# Mutating an antibody Fv against UPF0125 protein SOFFGTOCOR_0301

The starting design is an antibody Fv modelled against UPF0125 protein SOFFGTOCOR_0301 from Enterobacterales, possibly just one domain of it.

Target sequence: MLYMFNIKIAYAIPEKQFLLTINTAEGSTVKEAIIASGILLLRNEINLNINKVGIYNRLAKLTDILQDGDRVEIYRKLLFTPKDFFLKNLKKIKTMK

Starting Fv: VH: EVQLVESGPSLVKPSQTLSLTCSVTGDSITSYFLNWIRKFPGNKLEFMGYIYGSSIFYYKPSLKSRISITRDTSKNQYFLQLNSVTAEDTATYYCARMNDTLSINTELKVYWGQGTSVTVSS VL: DIQMTQTTSSLSASLGDGITISCRASQDIKNLLNWYQQKPDGTVKLLIYYANKLASGVPSRFSGSGSGTDYSLTISNLEQEDIATYFCQQLVGFSWTFGGGTKLEIK

Co-folded model of the target and the binder:
Amino acid sequence: MLYMFNIKIAYAIPEKQFLLTINTAEGSTVKEAIIASGILLLRNEINLNINKVGIYNRLAKLTDILQDGDRVEIYRKLLFTPKDFFLKNLKKIKTMK
Amino acid sequence: EVQLVESGPSLVKPSQTLSLTCSVTGDSITSYFLNWIRKFPGNKLEFMGYIYGSSIFYYKPSLKSRISITRDTSKNQYFLQLNSVTAEDTATYYCARMNDTLSINTELKVYWGQGTSVTVSS
Amino acid sequence: DIQMTQTTSSLSASLGDGITISCRASQDIKNLLNWYQQKPDGTVKLLIYYANKLASGVPSRFSGSGSGTDYSLTISNLEQEDIATYFCQQLVGFSWTFGGGTKLEIK
Repeated sequence: MLYMFNIKIAYAIPEKQFLLTINTAEGSTVKEAIIASGILLLRNEINLNINKVGIYNRLAKLTDILQDGDRVEIYRKLLFTPKDFFLKNLKKIKTMK
Repeated sequence: EVQLVESGPSLVKPSQTLSLTCSVTGDSITSYFLNWIRKFPGNKLEFMGYIYGSSIFYYKPSLKSRISITRDTSKNQYFLQLNSVTAEDTATYYCARMNDTLSINTELKVYWGQGTSVTVSS
Repeated sequence: DIQMTQTTSSLSASLGDGITISCRASQDIKNLLNWYQQKPDGTVKLLIYYANKLASGVPSRFSGSGSGTDYSLTISNLEQEDIATYFCQQLVGFSWTFGGGTKLEIK
């Protein structure tokens, strides 16, 4: 009976927001959590080689280790569209690794 | 070929812990959904849970207080522990390995073991 | 949990017939549905994944269809080897529940 972290996976498009919850023990990566959430099967436009990801409005790597309560955000591809809210979120994470 | 084989006791007494091993040959267990499923005497299948990657797991809520799924990648094995068993846990237990997929267009492959019968009785 | 219902618990059919097995979900499962065949000897094989995609090595007389909450497995030109129990399984979310099964007998 391991202590389980509660992790959220978020993805927003203009017409819908997805917020999925997974449970994991310590040591899981951003990539593993995204895959385990099932979001990639629900939204086939998401490609982890193209879509950027973040934690708390900071850009993250797919290999980053999760901590309890992390909210992983999958950002939409940069299209000609709703840059206002997307770009505002990116401004908060200017120093990324 | 990928093969999965369940092993463990065929008879367990009430209140004891049921411990089963799934041994996998022909491919690694790393980066796969490693499932446990059981089939009750009435032929109903129950998804029990899985372990995925290094430490992601899911347990069916009704089992969450007494189930543990773990793995040992060096032995290419994964395990089921079910505590405090009763006669209601009498079933055939299956292990099954499912690949992770990055999109709905990726081929899904699911391999099952042959199953192992477990009776919980005094 | 998402409830999966196979209302027909058993079917009888003749060699060469076509049959359809139904599976209904308690909510939209977005085509994330597998069909399995369990032979009398206990062996289980994936037939159809993601509602309508044929698994490798499965004869083309098996097909899947449906969307939303209603899904079907069709077996055409029944053969003796098709004597089995057929299960659906949904893969939405985390609790990947199964239908109650449909046993096929060849008369």

Numbering runs sequentially along each chain, without an antibody scheme. CDR-H2 lies across the target's strand and loop from I22 to S28 and its helix from E32 to A36. CDR-H3 touches target I35 and L41, while the light chain reaches target L41, L42 and the strand around I22. All structures and binding outcomes here are computed, not measured.

## 1. Heavy Y50W

Heavy Y50, in CDR-H2, only grazes target A36. What Y50W produces is tighter predicted binding, and the variant becomes the current lead. The tryptophan packs against A36, probably because its larger ring spans a gap beside the small alanine.

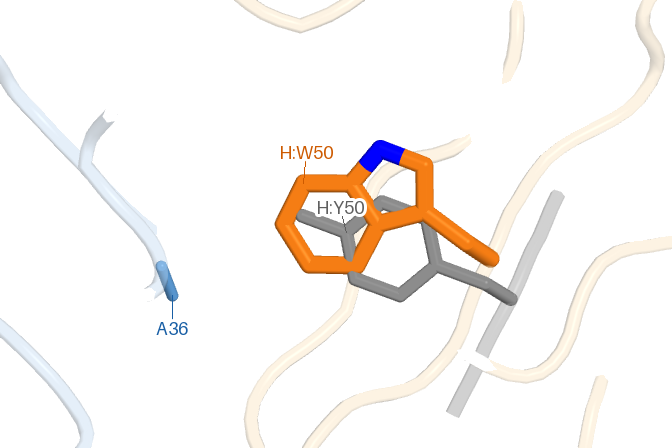
Heavy Y50W beside target A36, with the old side chain gray, the new one orange and the target blue. Throughout, dashed lines are the polar contacts of just the one model drawn; only those that persist from model to model count as bonds in the text.

## 2. Heavy L102N

Heavy L102, in CDR-H3, rests on target I35. The L102N change sharply decreases predicted affinity and is dropped. Asparagine loses I35 and only brushes target L40. A polar amide is presumably a poor partner for these aliphatic side chains.

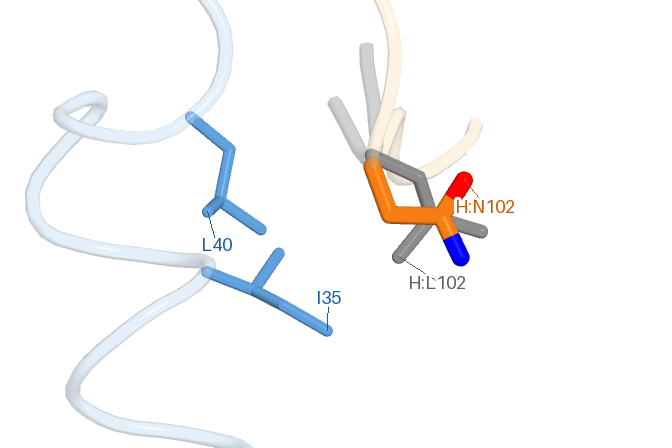
Heavy L102N with target I35 and L40.

## 3. Light G93L

Light G93, in CDR-L3, has no lasting target contact. Following G93L, the complex shows improved predicted binding, so the leucine is kept. It packs on target L20 and L42, likely covering hydrophobic surface that glycine cannot reach. Light F94 leaves target T21, and light K30 moves away from the like-charged target K16, which may also help.

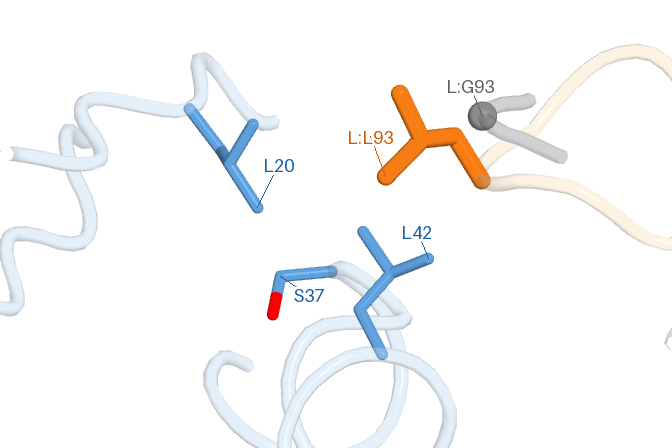
Light G93L with target L20, S37 and L42.

## 4. Heavy Y52M

Heavy Y52, in CDR-H2, lies against target E32, I35 and A36. For Y52M, the predicted verdict is strongly unfavorable, and the tyrosine stays. Methionine keeps E32 and I35 but loses A36. Nearby, heavy S55 loses a hydrogen bond to target S28, and heavy F57 loses its packing and backbone bond with target N23. The flat ring may brace the whole loop against the helix.

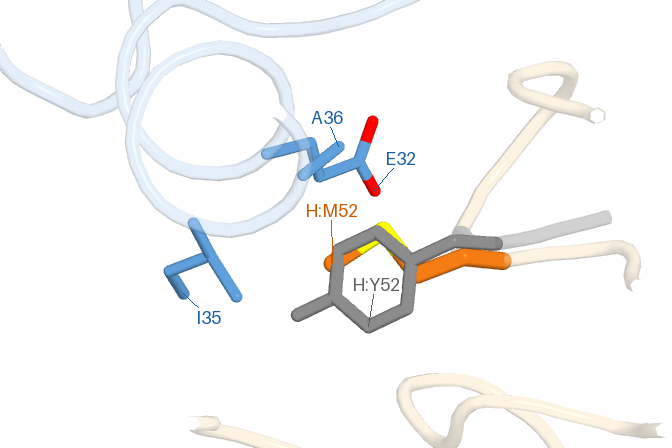
Heavy Y52M with target E32, I35 and A36.

## 5. Heavy Y52L

Here leucine replaces the same tyrosine over target E32, I35 and A36. What Y52L produces is far weaker predicted binding, leaving the current lead in place. The variant has no reliable pose to inspect. Together with Y52M, it suggests that hydrophobicity alone cannot replace tyrosine's shape and reach.

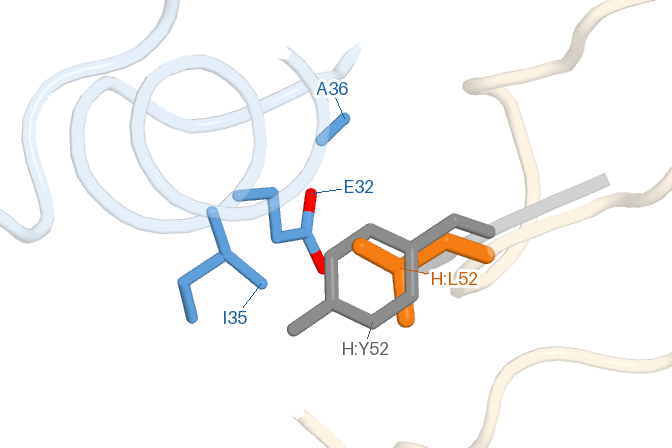
Heavy Y52L with target E32, I35 and A36.

## 6. Heavy S54H, light L32Y and light L93V

Heavy S54 hydrogen-bonds to target E32 through both backbone and side chain. Light L32, in CDR-L1, touches target L41, and light L93 touches target L20 and L42. Together, these mutations greatly decrease predicted affinity, and none is kept. The complex cannot be modelled with confidence. Histidine could disrupt the bonding to E32, tyrosine could crowd L41 and valine could fall short, but their effects cannot be separated.

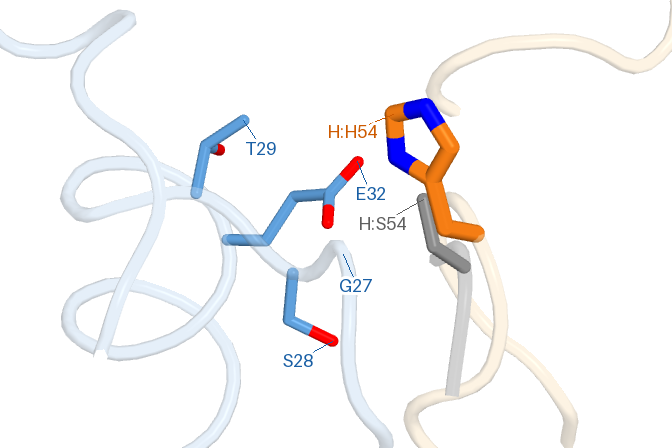
Heavy S54H with target G27, S28, T29 and E32.

## 7. Heavy I104Q

Heavy I104, in CDR-H3, makes only glancing contact with target L41 and N44. Following I104Q, predicted binding is essentially unchanged, so the current lead stands. Glutamine hydrogen-bonds to the backbone of L41. At the interface rim, that bond may do little more than replace one to water.

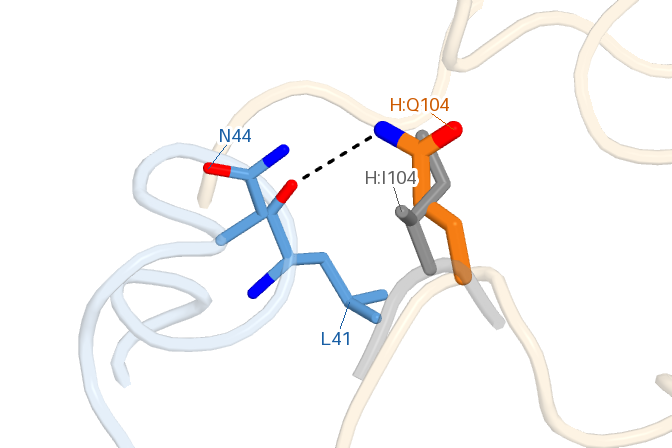
Heavy I104Q with target L41 and N44.

## 8. Heavy M98Q

Heavy M98, in CDR-H3, has no persistent contact with the target. Looking at M98Q, the computed verdict is favorable, and this becomes the current lead. Glutamine makes no steady contact either, but light F94 shifts from target I22 and S37 to target G38 and L41. An indirect effect on loop arrangement is plausible, though the contacts do not establish the cause.

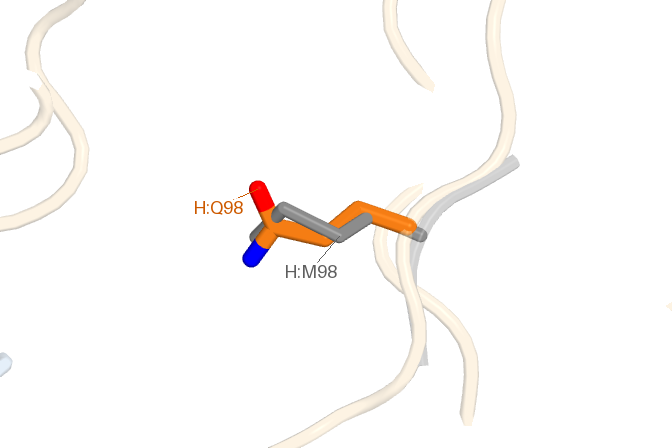
Heavy M98Q, with no target residue close enough to draw.

## 9. Heavy I56L

Heavy I56, in CDR-H2, nestles between strand and helix, touching target I22, T24, S28, E32, A33 and A36. What I56L produces is much weaker predicted binding, so isoleucine stays.

Leucine loses S28 and A33. Heavy F33 and W50 come off target A36, and heavy S54 loses its side-chain bond to target E32. New CDR-H3 contacts, including a salt bridge from heavy D100 to target K31, do not compensate. Since leucine and isoleucine are isomers, the site appears to select for shape.

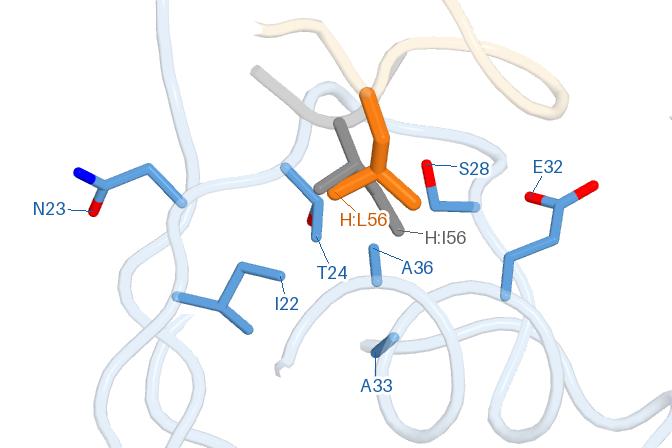
Heavy I56L among target I22, T24, S28, E32, A33 and A36.

## 10. Heavy T106S, light L93Y and light S95K

Light L93 now touches target L20, G38 and L42, while heavy T106 in CDR-H3 and light S95 in CDR-L3 make no steady contact. This combination increases predicted affinity, and all three mutations carry forward.

Light Y93 keeps L20 and L42, and the other two new residues remain off the target. Heavy T101, heavy L102 and light K30 gain packing on target L41, L40 and L42 respectively, while heavy S55 loses its bond to the backbone of target E26. Better coverage of the leucine patch may explain the gain, but no single mutation can be credited.

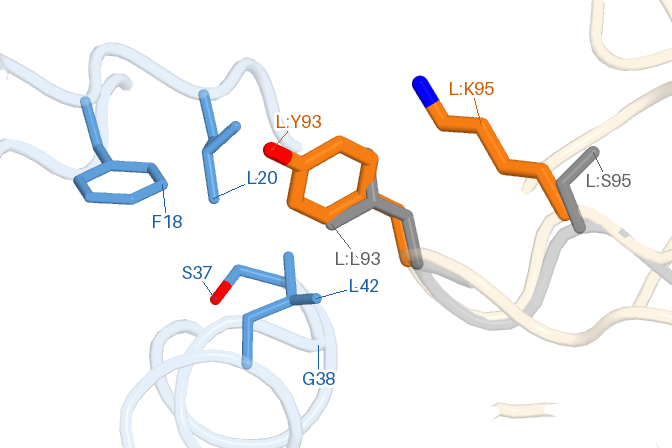
Light L93Y and S95K near target F18, L20, S37, G38 and L42.

## 11. Heavy W50Y, heavy S55T and light K95P

Heavy W50 packs on target A36, heavy S55 in CDR-H2 hydrogen-bonds with target T24, A25 and S28, and light K95 has no stable contact. Following these mutations, predicted binding is severely impaired, and the set is discarded. No dependable pose emerges. W50Y undoes an earlier gain, while threonine's branching or proline's rigidity could distort a loop, so the cause stays unresolved.

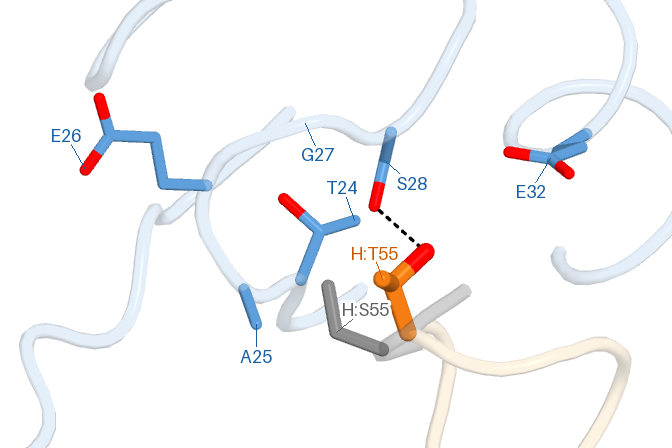
Heavy S55T beside target T24 through S28 and E32.

## 12. Heavy I56K, heavy L102I and light F94I

Heavy I56 fills the site between strand and helix, heavy L102 touches target I35 and L40, and light F94 in CDR-L3 touches target G38 and L41. The predicted verdict on this set is very unfavorable, and the current lead is retained.

Heavy K56 forms a salt bridge with target E32 and a hydrogen bond to target S28, but loses target I22 and A33. Heavy I102 keeps leucine's contacts. Light I94 loses L41, as does light Y50, and heavy F57 leaves target T24. Lost packing probably outweighs the polar gains, although no mutation is tested alone.

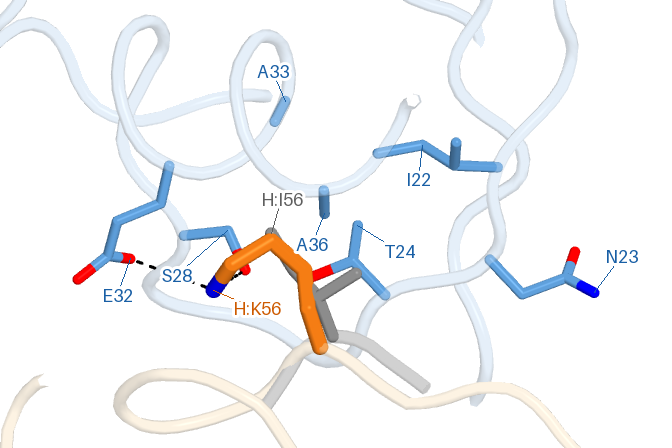
Heavy I56K among target I22, T24, S28, E32, A33 and A36.

## 13. Heavy S55E

Heavy S55 bonds to target T24, A25 and S28 through its hydroxyl, and to T24 and A25 through its backbone. What S55E produces is roughly unaltered predicted binding, and it is not adopted. Glutamate loses the side-chain bonds but keeps the backbone bonds and packing on A25. Heavy S54 gains a backbone bond to S28, while heavy I56 loses target A33. The backbone seems to matter more here than the hydroxyl.

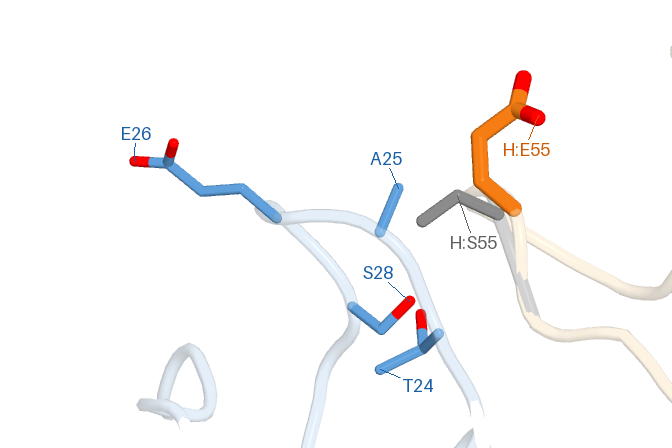
Heavy S55E with target T24, A25, E26 and S28.

## 14. Heavy S55G, heavy T101L and light Y93L

Heavy S55 bonds to the target loop around A25, heavy T101 in CDR-H3 touches target L41, and light Y93 covers target L20 and L42. These changes leave predicted affinity about the same, so the current lead holds.

Heavy G55 retains only the backbone pairing with A25, heavy L101 stays on L41, and light L93 keeps both leucines and adds target G38. Heavy S54 gains target S28, while heavy L102 loses target L40 and light Y50 loses L41. The hydroxyl at heavy 55 again looks dispensable, though opposing effects could be cancelling.

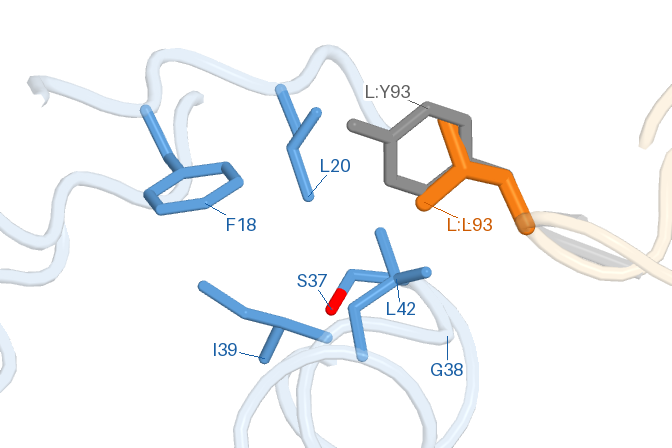
Light Y93L near target F18, L20, S37, G38, I39 and L42.

## 15. Heavy I56H

Heavy I56 packs among target I22, T24, S28, E32, A33 and A36. Following I56H, the complex shows impaired predicted binding, and the mutation is dropped. Histidine hydrogen-bonds to T24 and the backbone of A33 but loses I22. Heavy S55 also loses its backbone bond to T24 and its bond to S28. As with leucine and lysine, the replacement seems unable to reproduce isoleucine's fit.

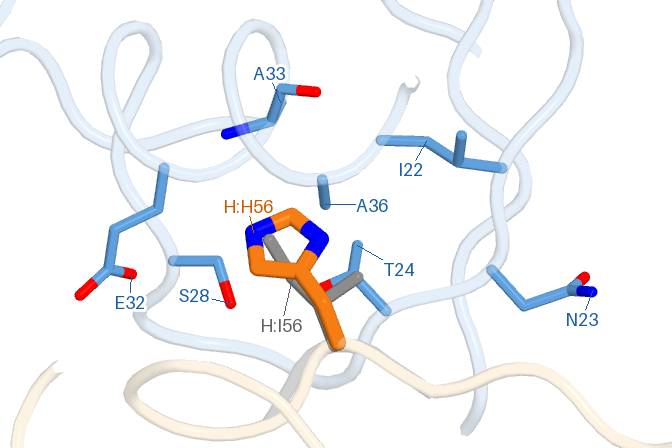
Heavy I56H among target I22, T24, S28, E32, A33 and A36.

## What this target wants

The best design is variant 10, carrying heavy Y50W, M98Q and T106S with light G93Y and S95K relative to the start. Its predicted binding is far better than the starting design's, and its interface is modelled with confidence.

Best design: VH: EVQLVESGPSLVKPSQTLSLTCSVTGDSITSYFLNWIRKFPGNKLEFMGWIYGSSIFYYKPSLKSRISITRDTSKNQYFLQLNSVTAEDTATYYCARQNDTLSINSELKVYWGQGTSVTVSS VL: DIQMTQTTSSLSASLGDGITISCRASQDIKNLLNWYQQKPDGTVKLLIYYANKLASGVPSRFSGSGSGTDYSLTISNLEQEDIATYFCQQLVYFKWTFGGGTKLEIK

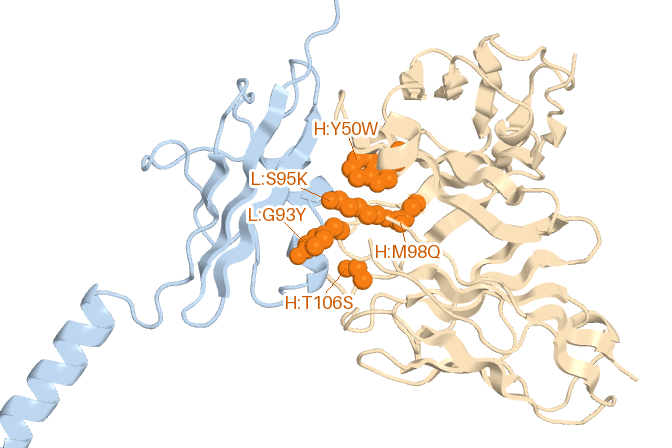
The final complex, with the target pale blue, the binder pale orange and side chains that differ from the start as orange spheres.

Against the target's E32 to A36 helix, the predictions favor tryptophan at heavy 50, tyrosine at heavy 52 and isoleucine at heavy 56. They also favor a hydrophobic side chain at heavy 102, over target I35 and L40. The best model has heavy S54 bonded to target E32, and the backbones of heavy 55 and 57 paired with target A25 and N23. Heavy 55 and 104 allow some side-chain variation.

On the light chain, the predictions favor leucine or tyrosine at 93 over target L20 and L42, with light L32, Y50 and F94 surrounding target L41. Glutamine at heavy 98 is favored despite having no steady contact.

The models argue against an aliphatic residue at heavy 52, asparagine at heavy 102 and trading heavy I56's fit for new polar bonds. Here, an added hydrogen bond or salt bridge is no substitute for well-shaped packing.